# A minibinder interface with the nitrite reductase subunit NirD

The starting design is a 77-residue minibinder that lays two helices against strands and loops of NirD, the small subunit of nitrite reductase from Burkholderiales. All structures and binding outcomes here are computed from models of the complex, and none is measured.

Target sequence: MSQAHHPETWTAICTLRDIVPNTGVCALVDRQQVAVFRIGRGEEVYAIANFDPNSQANVLSRGLVGSLGDRIVVASPIYKHHFDLRTGECLEAPEHSVTAYAARVYDGKVWVAASATTGAATPAGVEEELAA

Starting design: GLSMKDKLIIRFHKLLDRPAENDPKFTVKMQNRFSDIFYAYLERATDEEVDKVVEKLEATPNEELLEKMEEIMDAIQ

Computed backbone of the complex, before any changes:
Amino acid sequence: MSQAHHPETWTAICTLRDIVPNTGVCALVDRQQVAVFRIGRGEEVYAIANFDPNSQANVLSRGLVGSLGDRIVVASPIYKHHFDLRTGECLEAPEHSVTAYAARVYDGKVWVAASATTGAATPAGVEEELAA
Amino acid sequence: GLSMKDKLIIRFHKLLDRPAENDPKFTVKMQNRFSDIFYAYLERATDEEVDKVVEKLEATPNEELLEKMEEIMDAIQ
Repeated sequence: MSQAHHPETWTAICTLRDIVPNTGVCALVDRQQVAVFRIGRGEEVYAIANFDPNSQANVLSRGLVGSLGDRIVVASPIYKHHFDLRTGECLEAPEHSVTAYAARVYDGKVWVAASATTGAATPAGVEEELAA
Repeated sequence: GLSMKDKLIIRFHKLLDRPAENDPKFTVKMQNRFSDIFYAYLERATDEEVDKVVEKLEATPNEELLEKMEEIMDAIQ
């Protein structure tokens, strides 16, 4: 894994109560759309890119949250591909994996770090190499 | 291929991209509220009715889009 060269910047995107349990919301973090999911009624949150390379649209926050084995996943609204909420891995098409971001609850708010936590599984350039 | 509803979902989310990138008044709450309203409308309206809503928003310039979305979402809610 490459080392980060920049300090992490955390952005408060909303209060925890703004996210209905077992759903996602979209936010802008450092001018990027990030899908943020709340799992259960507690403070368990995850963040991945909102862009679904398979459908070429920012739709992942509207996906259906679920479990596949010990993975917590979201199924995209269009093609139903499953993305691992911890890693951003696309289970059906690993070459179409997305960025995962650090997310946490602090002081009743959901915070997302602007820096990516995912390795280089998918090239940058969200619209170029990911045509369906 | 994609169904008409799938295409409408994609087009709607591309519309949300415009104020999300360009309008500082566009909040997480607004984006999520607009999505909830749109998805409910998609379930109860005909494809043609939804298409007309999406077309009207697509024709709206960026600087007017958030206000127009507010107006249209209130009308279809």

On binder helix 1, Asp6, Ile9 and Ile10 gather around target Ile78, while His13 and Asp17 hydrogen-bond to target Asn58. Binder Leu2, in the preceding loop, rests on target Tyr79. On helix 2, Val28, Gln31 and Asn32 follow the target strand containing Val25, Cys26 and Ala27. Further along that helix, Ser35, Asp36 and Tyr39 meet target Arg62.

## The Arg62 and Ile78 loops

In trial 1, the binder is changed by D36Q, and what follows is a large predicted impairment of binding. Binder Asp36 forms a salt bridge with target Arg62, whereas the Gln36 variant cannot be placed reliably on the target. Glutamine is polar but neutral, so the missing negative charge is a likely cause.

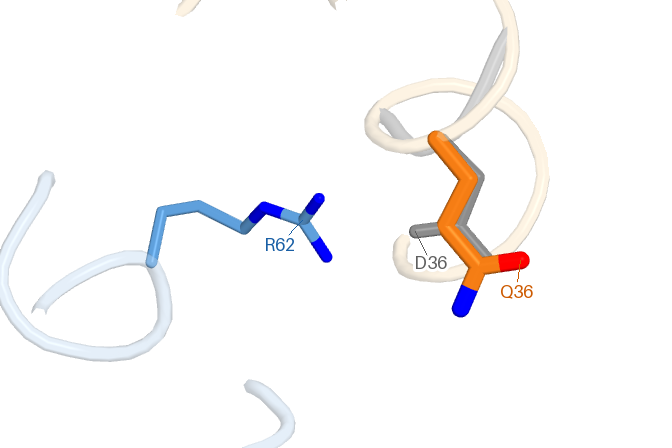
D36Q is overlaid on the earlier design's pose beside target Arg62, with the old side chain gray, the new one orange and target residues blue. Throughout, dashed lines are the polar contacts of just the one model drawn; the description keeps to bonds found in a majority of the models.

With I10V and K14M in place in trial 2, predicted binding falls sharply. Binder Ile10 sits against target Ala57 and Ile78, and Lys14 only grazes target Gln56. The variant has no dependable binding mode. The shorter valine may leave the hydrophobic patch underfilled, although its effect cannot be separated from that of Met14.

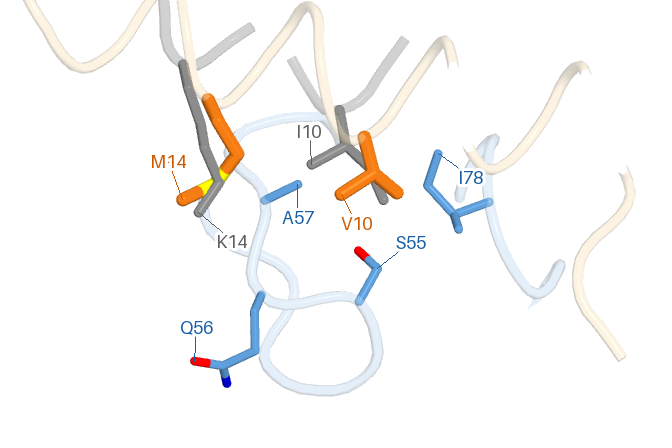
I10V and K14M are shown with target Ser55, Gln56, Ala57 and Ile78.

## The Cys26 strand and surrounding loops

Trial 3 puts E21R and N32S on the binder: modelled binding is far down against the running best. Binder Glu21 lightly brushes target Leu28 and Arg31, while Asn32 lies against target Val25 and hydrogen-bonds to the Cys26 backbone. The variant's placement is uncertain. Serine may be too short for that bond, and Arg21 may be repelled by target Arg31.

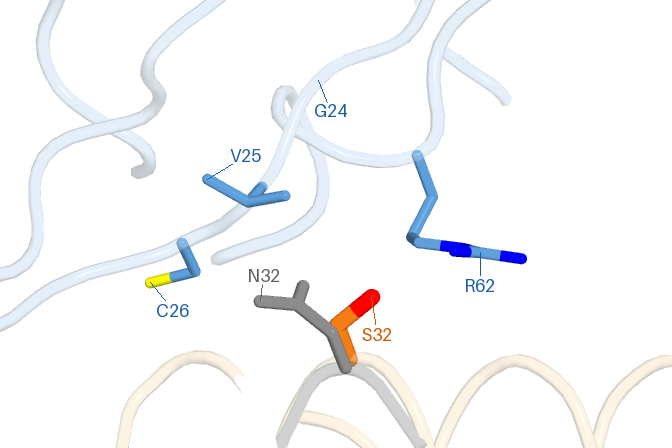
N32S is overlaid on the earlier design's pose with target Gly24, Val25, Cys26 and Arg62.

Trial 4 changes the binder by D6H, and the expected result is severely impaired binding. Binder Asp6 leans on target Ile78, but with His6 no convincing complex emerges. The ring may be too bulky or the charge may matter; the original contact does not settle which.

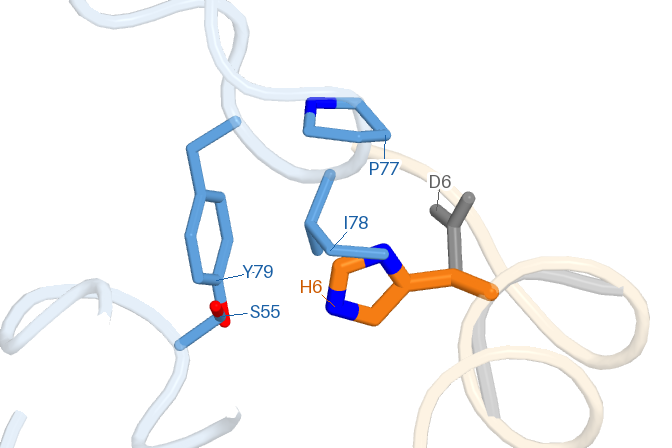
D6H is overlaid on the earlier design's pose with target Ser55, Pro77, Ile78 and Tyr79.

With I9F and N32F in place in trial 5, computed binding drops steeply. Binder Ile9 contacts target Ile78 and Asn32 bonds to the target strand, but the new contacts cannot be assigned with confidence. Either ring could crowd the interface, and Phe32 has no side-chain group to bond with a backbone.

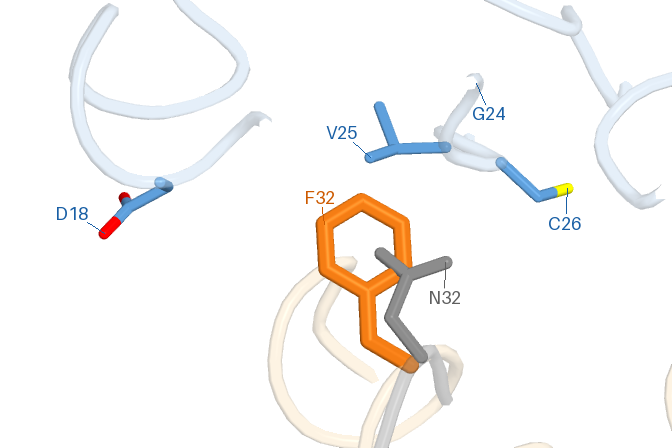
N32F is shown with target Asp18, Gly24, Val25 and Cys26.

Trial 6 puts N32T and S35N on the binder: predicted binding is far below the running best, still the starting design. Binder Asn32 engages target Val25 and Cys26, and Ser35 touches target Arg62. The variant finds no well-defined position. Threonine branches close to the backbone and may lack asparagine's reach, though Asn35 could also contribute.

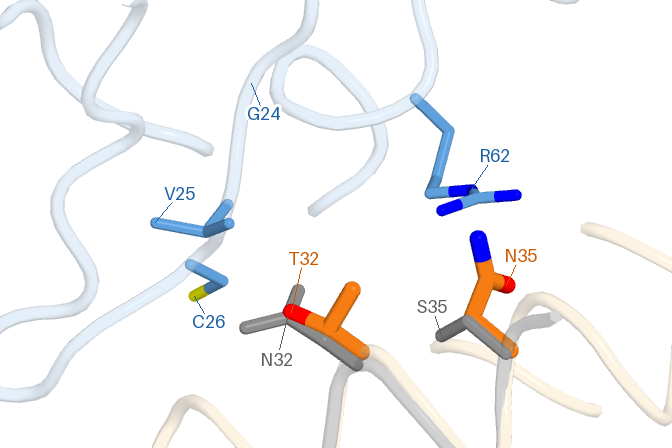
N32T and S35N are overlaid on the earlier design's pose with target Gly24, Val25, Cys26 and Arg62.

In trial 7, the binder is changed by Q31F and S35A, and a large predicted enhancement of binding follows. Binder Gln31 rests on target Cys26, while Phe31 spans both Cys26 and Gln33. Ala35 gives up the serine's contact with target Arg62 and makes no lasting replacement. The broad ring plausibly covers the strands more fully, and alanine may stabilize helix 2, but neither substitution is tested alone. Both are carried forward.

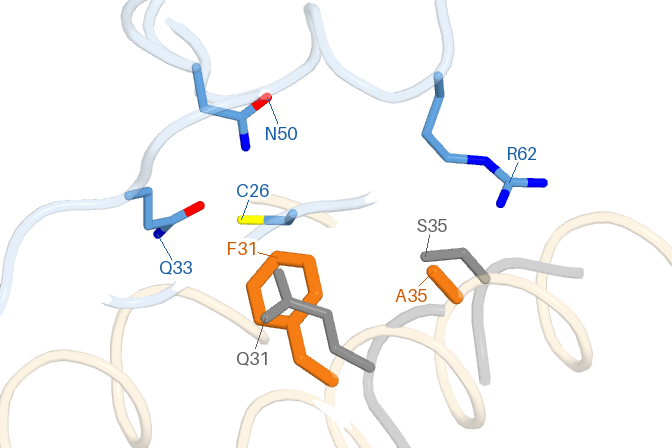
Q31F and S35A are shown with target Cys26, Gln33, Asn50 and Arg62.

## The Tyr79 edge and the polar contacts

With L2M and I10L in place in trial 8, modelled binding falls a long way. Binder Met2 retains the leucine's contact with target Tyr79. Leu10, however, only skims target Ser55, Ala57 and Ile78, where Ile10 fits closely against the latter two. Elsewhere, binder Val28 gains target Cys26 and Phe31 loses target Gln33. The looser fit suggests that shape matters at position 10, although Met2 may share responsibility.

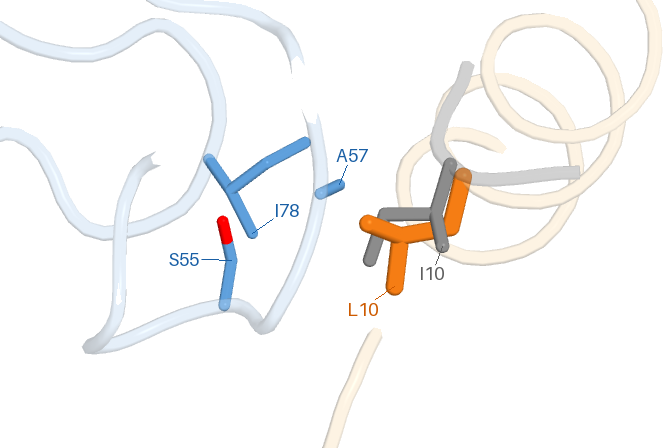
I10L is shown with target Ser55, Ala57 and Ile78.

Trial 9 puts D17E and F31L on the binder: expected binding is down against the running best. Binder Asp17 hydrogen-bonds to target Gln33 and Asn58, but the longer Glu17 bonds only to Asn58. Leu31 keeps target Cys26 without the phenylalanine's reach to Gln33, and binder Asn32 slips off target Val25. Both substitutions thus release Gln33, which may account for the decline.

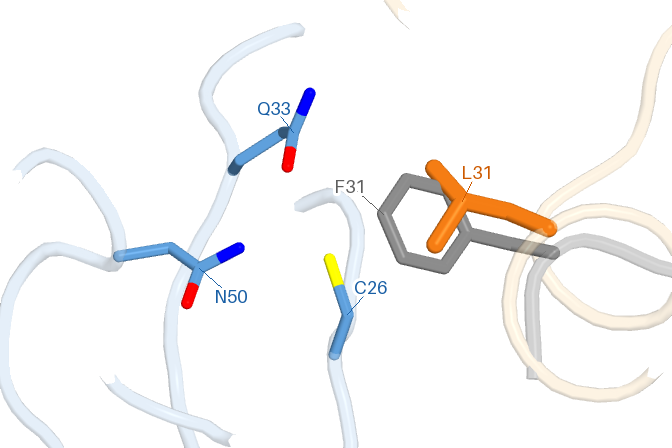
F31L is shown with target Cys26, Gln33 and Asn50.

Trial 10 changes the binder by L2P and D36E, and the predicted consequence is a major loss of binding. Binder Pro2 still rests on target Tyr79, but the Asp36 salt bridge dwindles to a glancing contact between Glu36 and target Arg62. Since the charge is preserved, side-chain length may matter here. Proline could also constrain the binder's loop unfavorably.

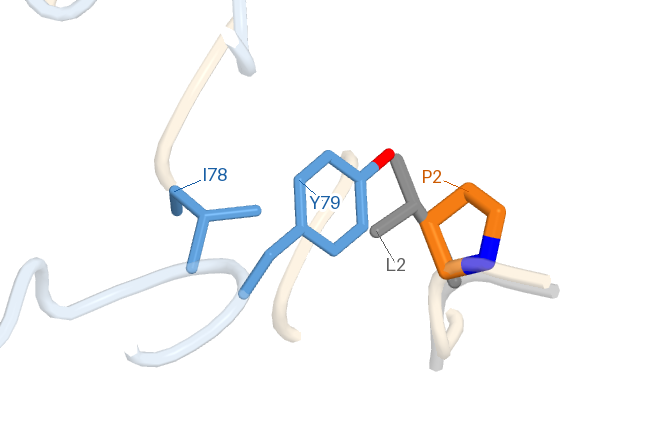
L2P is shown with target Ile78 and Tyr79.

## The strand from Val25 to Leu28

With N32Q in place in trial 11, computed binding falls sharply. Binder Gln32 loses the hydrogen bond to the target Cys26 backbone and only brushes Gly24, Val25 and Arg62. Binder Asp6 also parts from target Ile78, and Phe31 from target Gln33. One extra methylene appears enough to misplace the amide and disturb the seating of both helices.

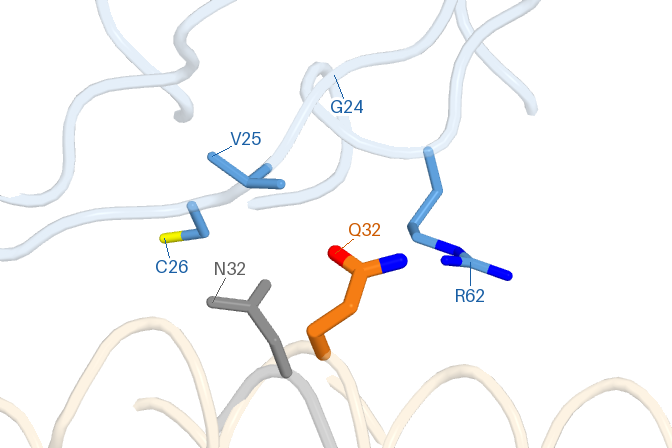
N32Q is shown with target Gly24, Val25, Cys26 and Arg62.

Trial 12 puts V28S on the binder: predicted binding is up against the running best. Binder Val28 lies against target Ala27 and Leu28, whereas Ser28 hydrogen-bonds to the backbone of that leucine. Binder Ala20 and Phe26 also settle onto target Leu28. The small hydroxyl side chain probably satisfies an exposed backbone group while letting its neighbors approach. V28S joins the running best.

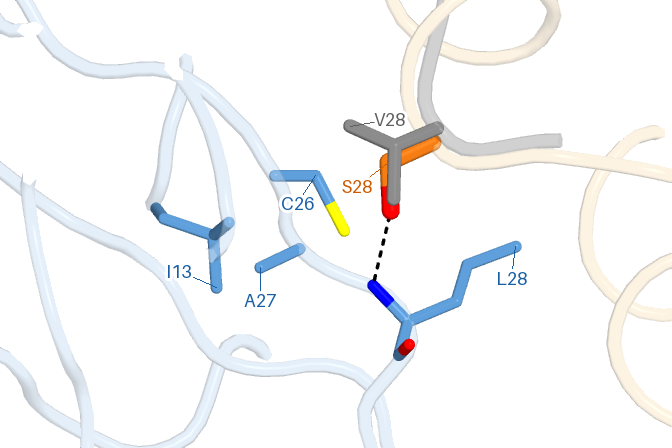
V28S is shown with target Ile13, Cys26, Ala27 and Leu28.

In trial 13, the binder is changed by I10M and N32G, and modelled binding is greatly impaired. Binder Ile10 fits against target Ala57 and Ile78, and Asn32 against target Val25 and Cys26, but the variant yields no trustworthy arrangement. Glycine removes the bonding amide and tends to weaken helices, while flexible methionine may fill the patch less well. Either could explain the result.

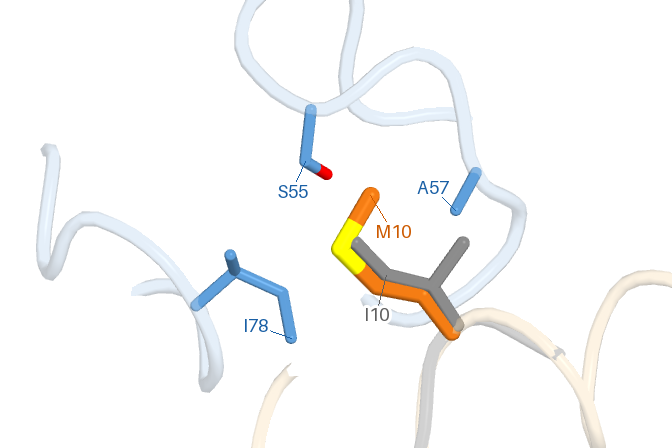
I10M is overlaid on the earlier design's pose with target Ser55, Ala57 and Ile78.

With N32Q in place in trial 14, now alongside Ser28, expected binding falls. Binder Gln32 this time keeps both the contact with target Val25 and the bond to the Cys26 backbone, but lacks the asparagine's close packing against Cys26. The surviving bond may be why the penalty is milder than in trial 11.

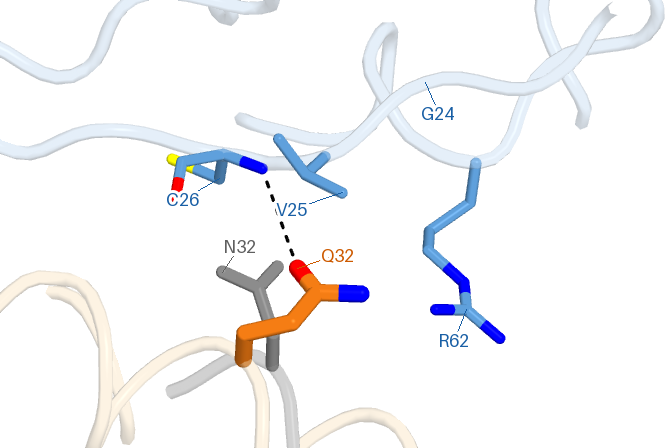
N32Q is shown beside target Gly24, Val25, Cys26 and Arg62.

## Target Tyr79 and Asn58

Trial 15 puts L2Q on the binder: predicted binding is about flat against the running best. Like Leu2, binder Gln2 lies on target Tyr79, and it adds a hydrogen bond to that residue. The bond may merely offset the lost hydrophobic character. Leu2 is retained.

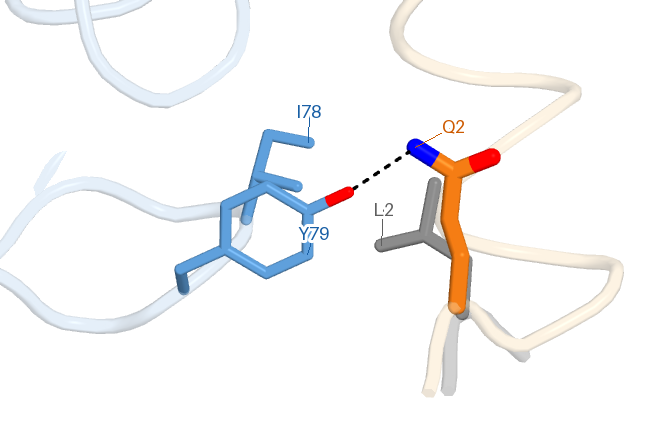
L2Q is shown with target Ile78 and Tyr79.

Trial 16 changes the binder by D17L, and a large computed impairment of binding follows. Binder Asp17 bridges target Gln33 and Asn58 through hydrogen bonds, while the Leu17 variant cannot be positioned with any certainty. Leucine's side chain cannot form these bonds and would probably leave the target's amides facing a nonpolar surface.

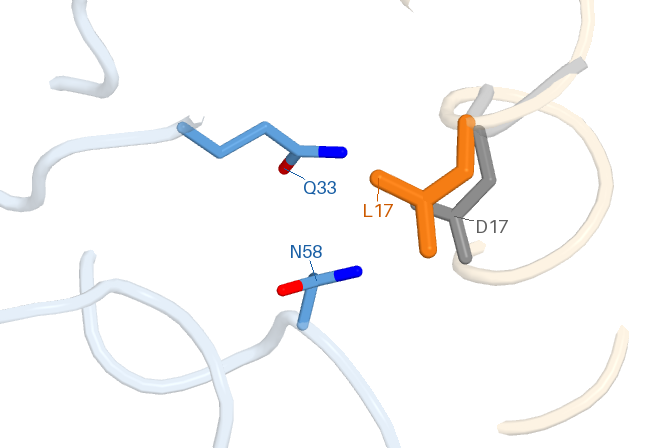
D17L is overlaid on the earlier design's pose with target Gln33 and Asn58.

## The whole interface

The best design is that of trial 12, carrying V28S, Q31F and S35A. Its predicted binding is far better than the starting design's, and its interface is modelled with confidence.

Final design: GLSMKDKLIIRFHKLLDRPAENDPKFTSKMFNRFADIFYAYLERATDEEVDKVVEKLEATPNEELLEKMEEIMDAIQ

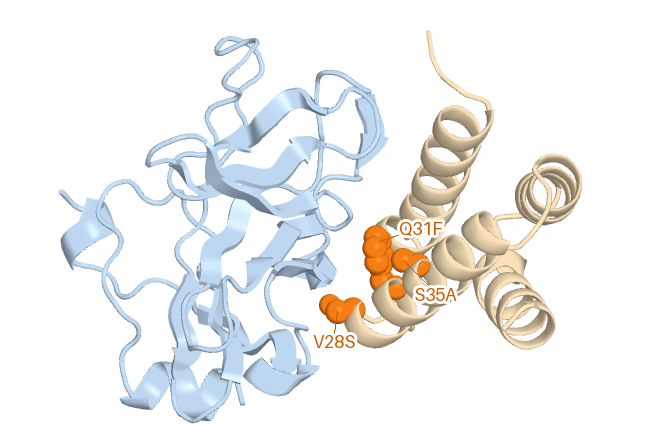
The final complex is shown with the target pale blue, the binder pale orange and the side chains changed by V28S, Q31F and S35A as orange spheres.

The predictions favor short polar side chains that meet NirD's bonding groups at the proper distance. Binder Ser28 and Asn32 bond to the target backbone at Leu28 and Cys26, binder Asp17 joins target Gln33 and Asn58, and binder Asp36 pairs with target Arg62. Single substitutions support each of these choices, as well as keeping Asp6 beside target Ile78.

Around these bonds, the models favor close packing: binder Phe31 over target Cys26 and Gln33, accompanied by Ala35, and binder Ile9 and Ile10 against target Ile78. These preferences rest on paired substitutions and are less certain. Binder position 2 accepts leucine or glutamine, while His13, Ala20, Phe26 and Tyr39 contact the target but remain untested.

The predictions argue against neutralizing Asp17 or Asp36, replacing Asn32, or placing histidine at position 6. Even conservative exchanges call for caution, since every variant that lengthens an interface aspartate or asparagine, or reshapes Ile10, is expected to bind less well.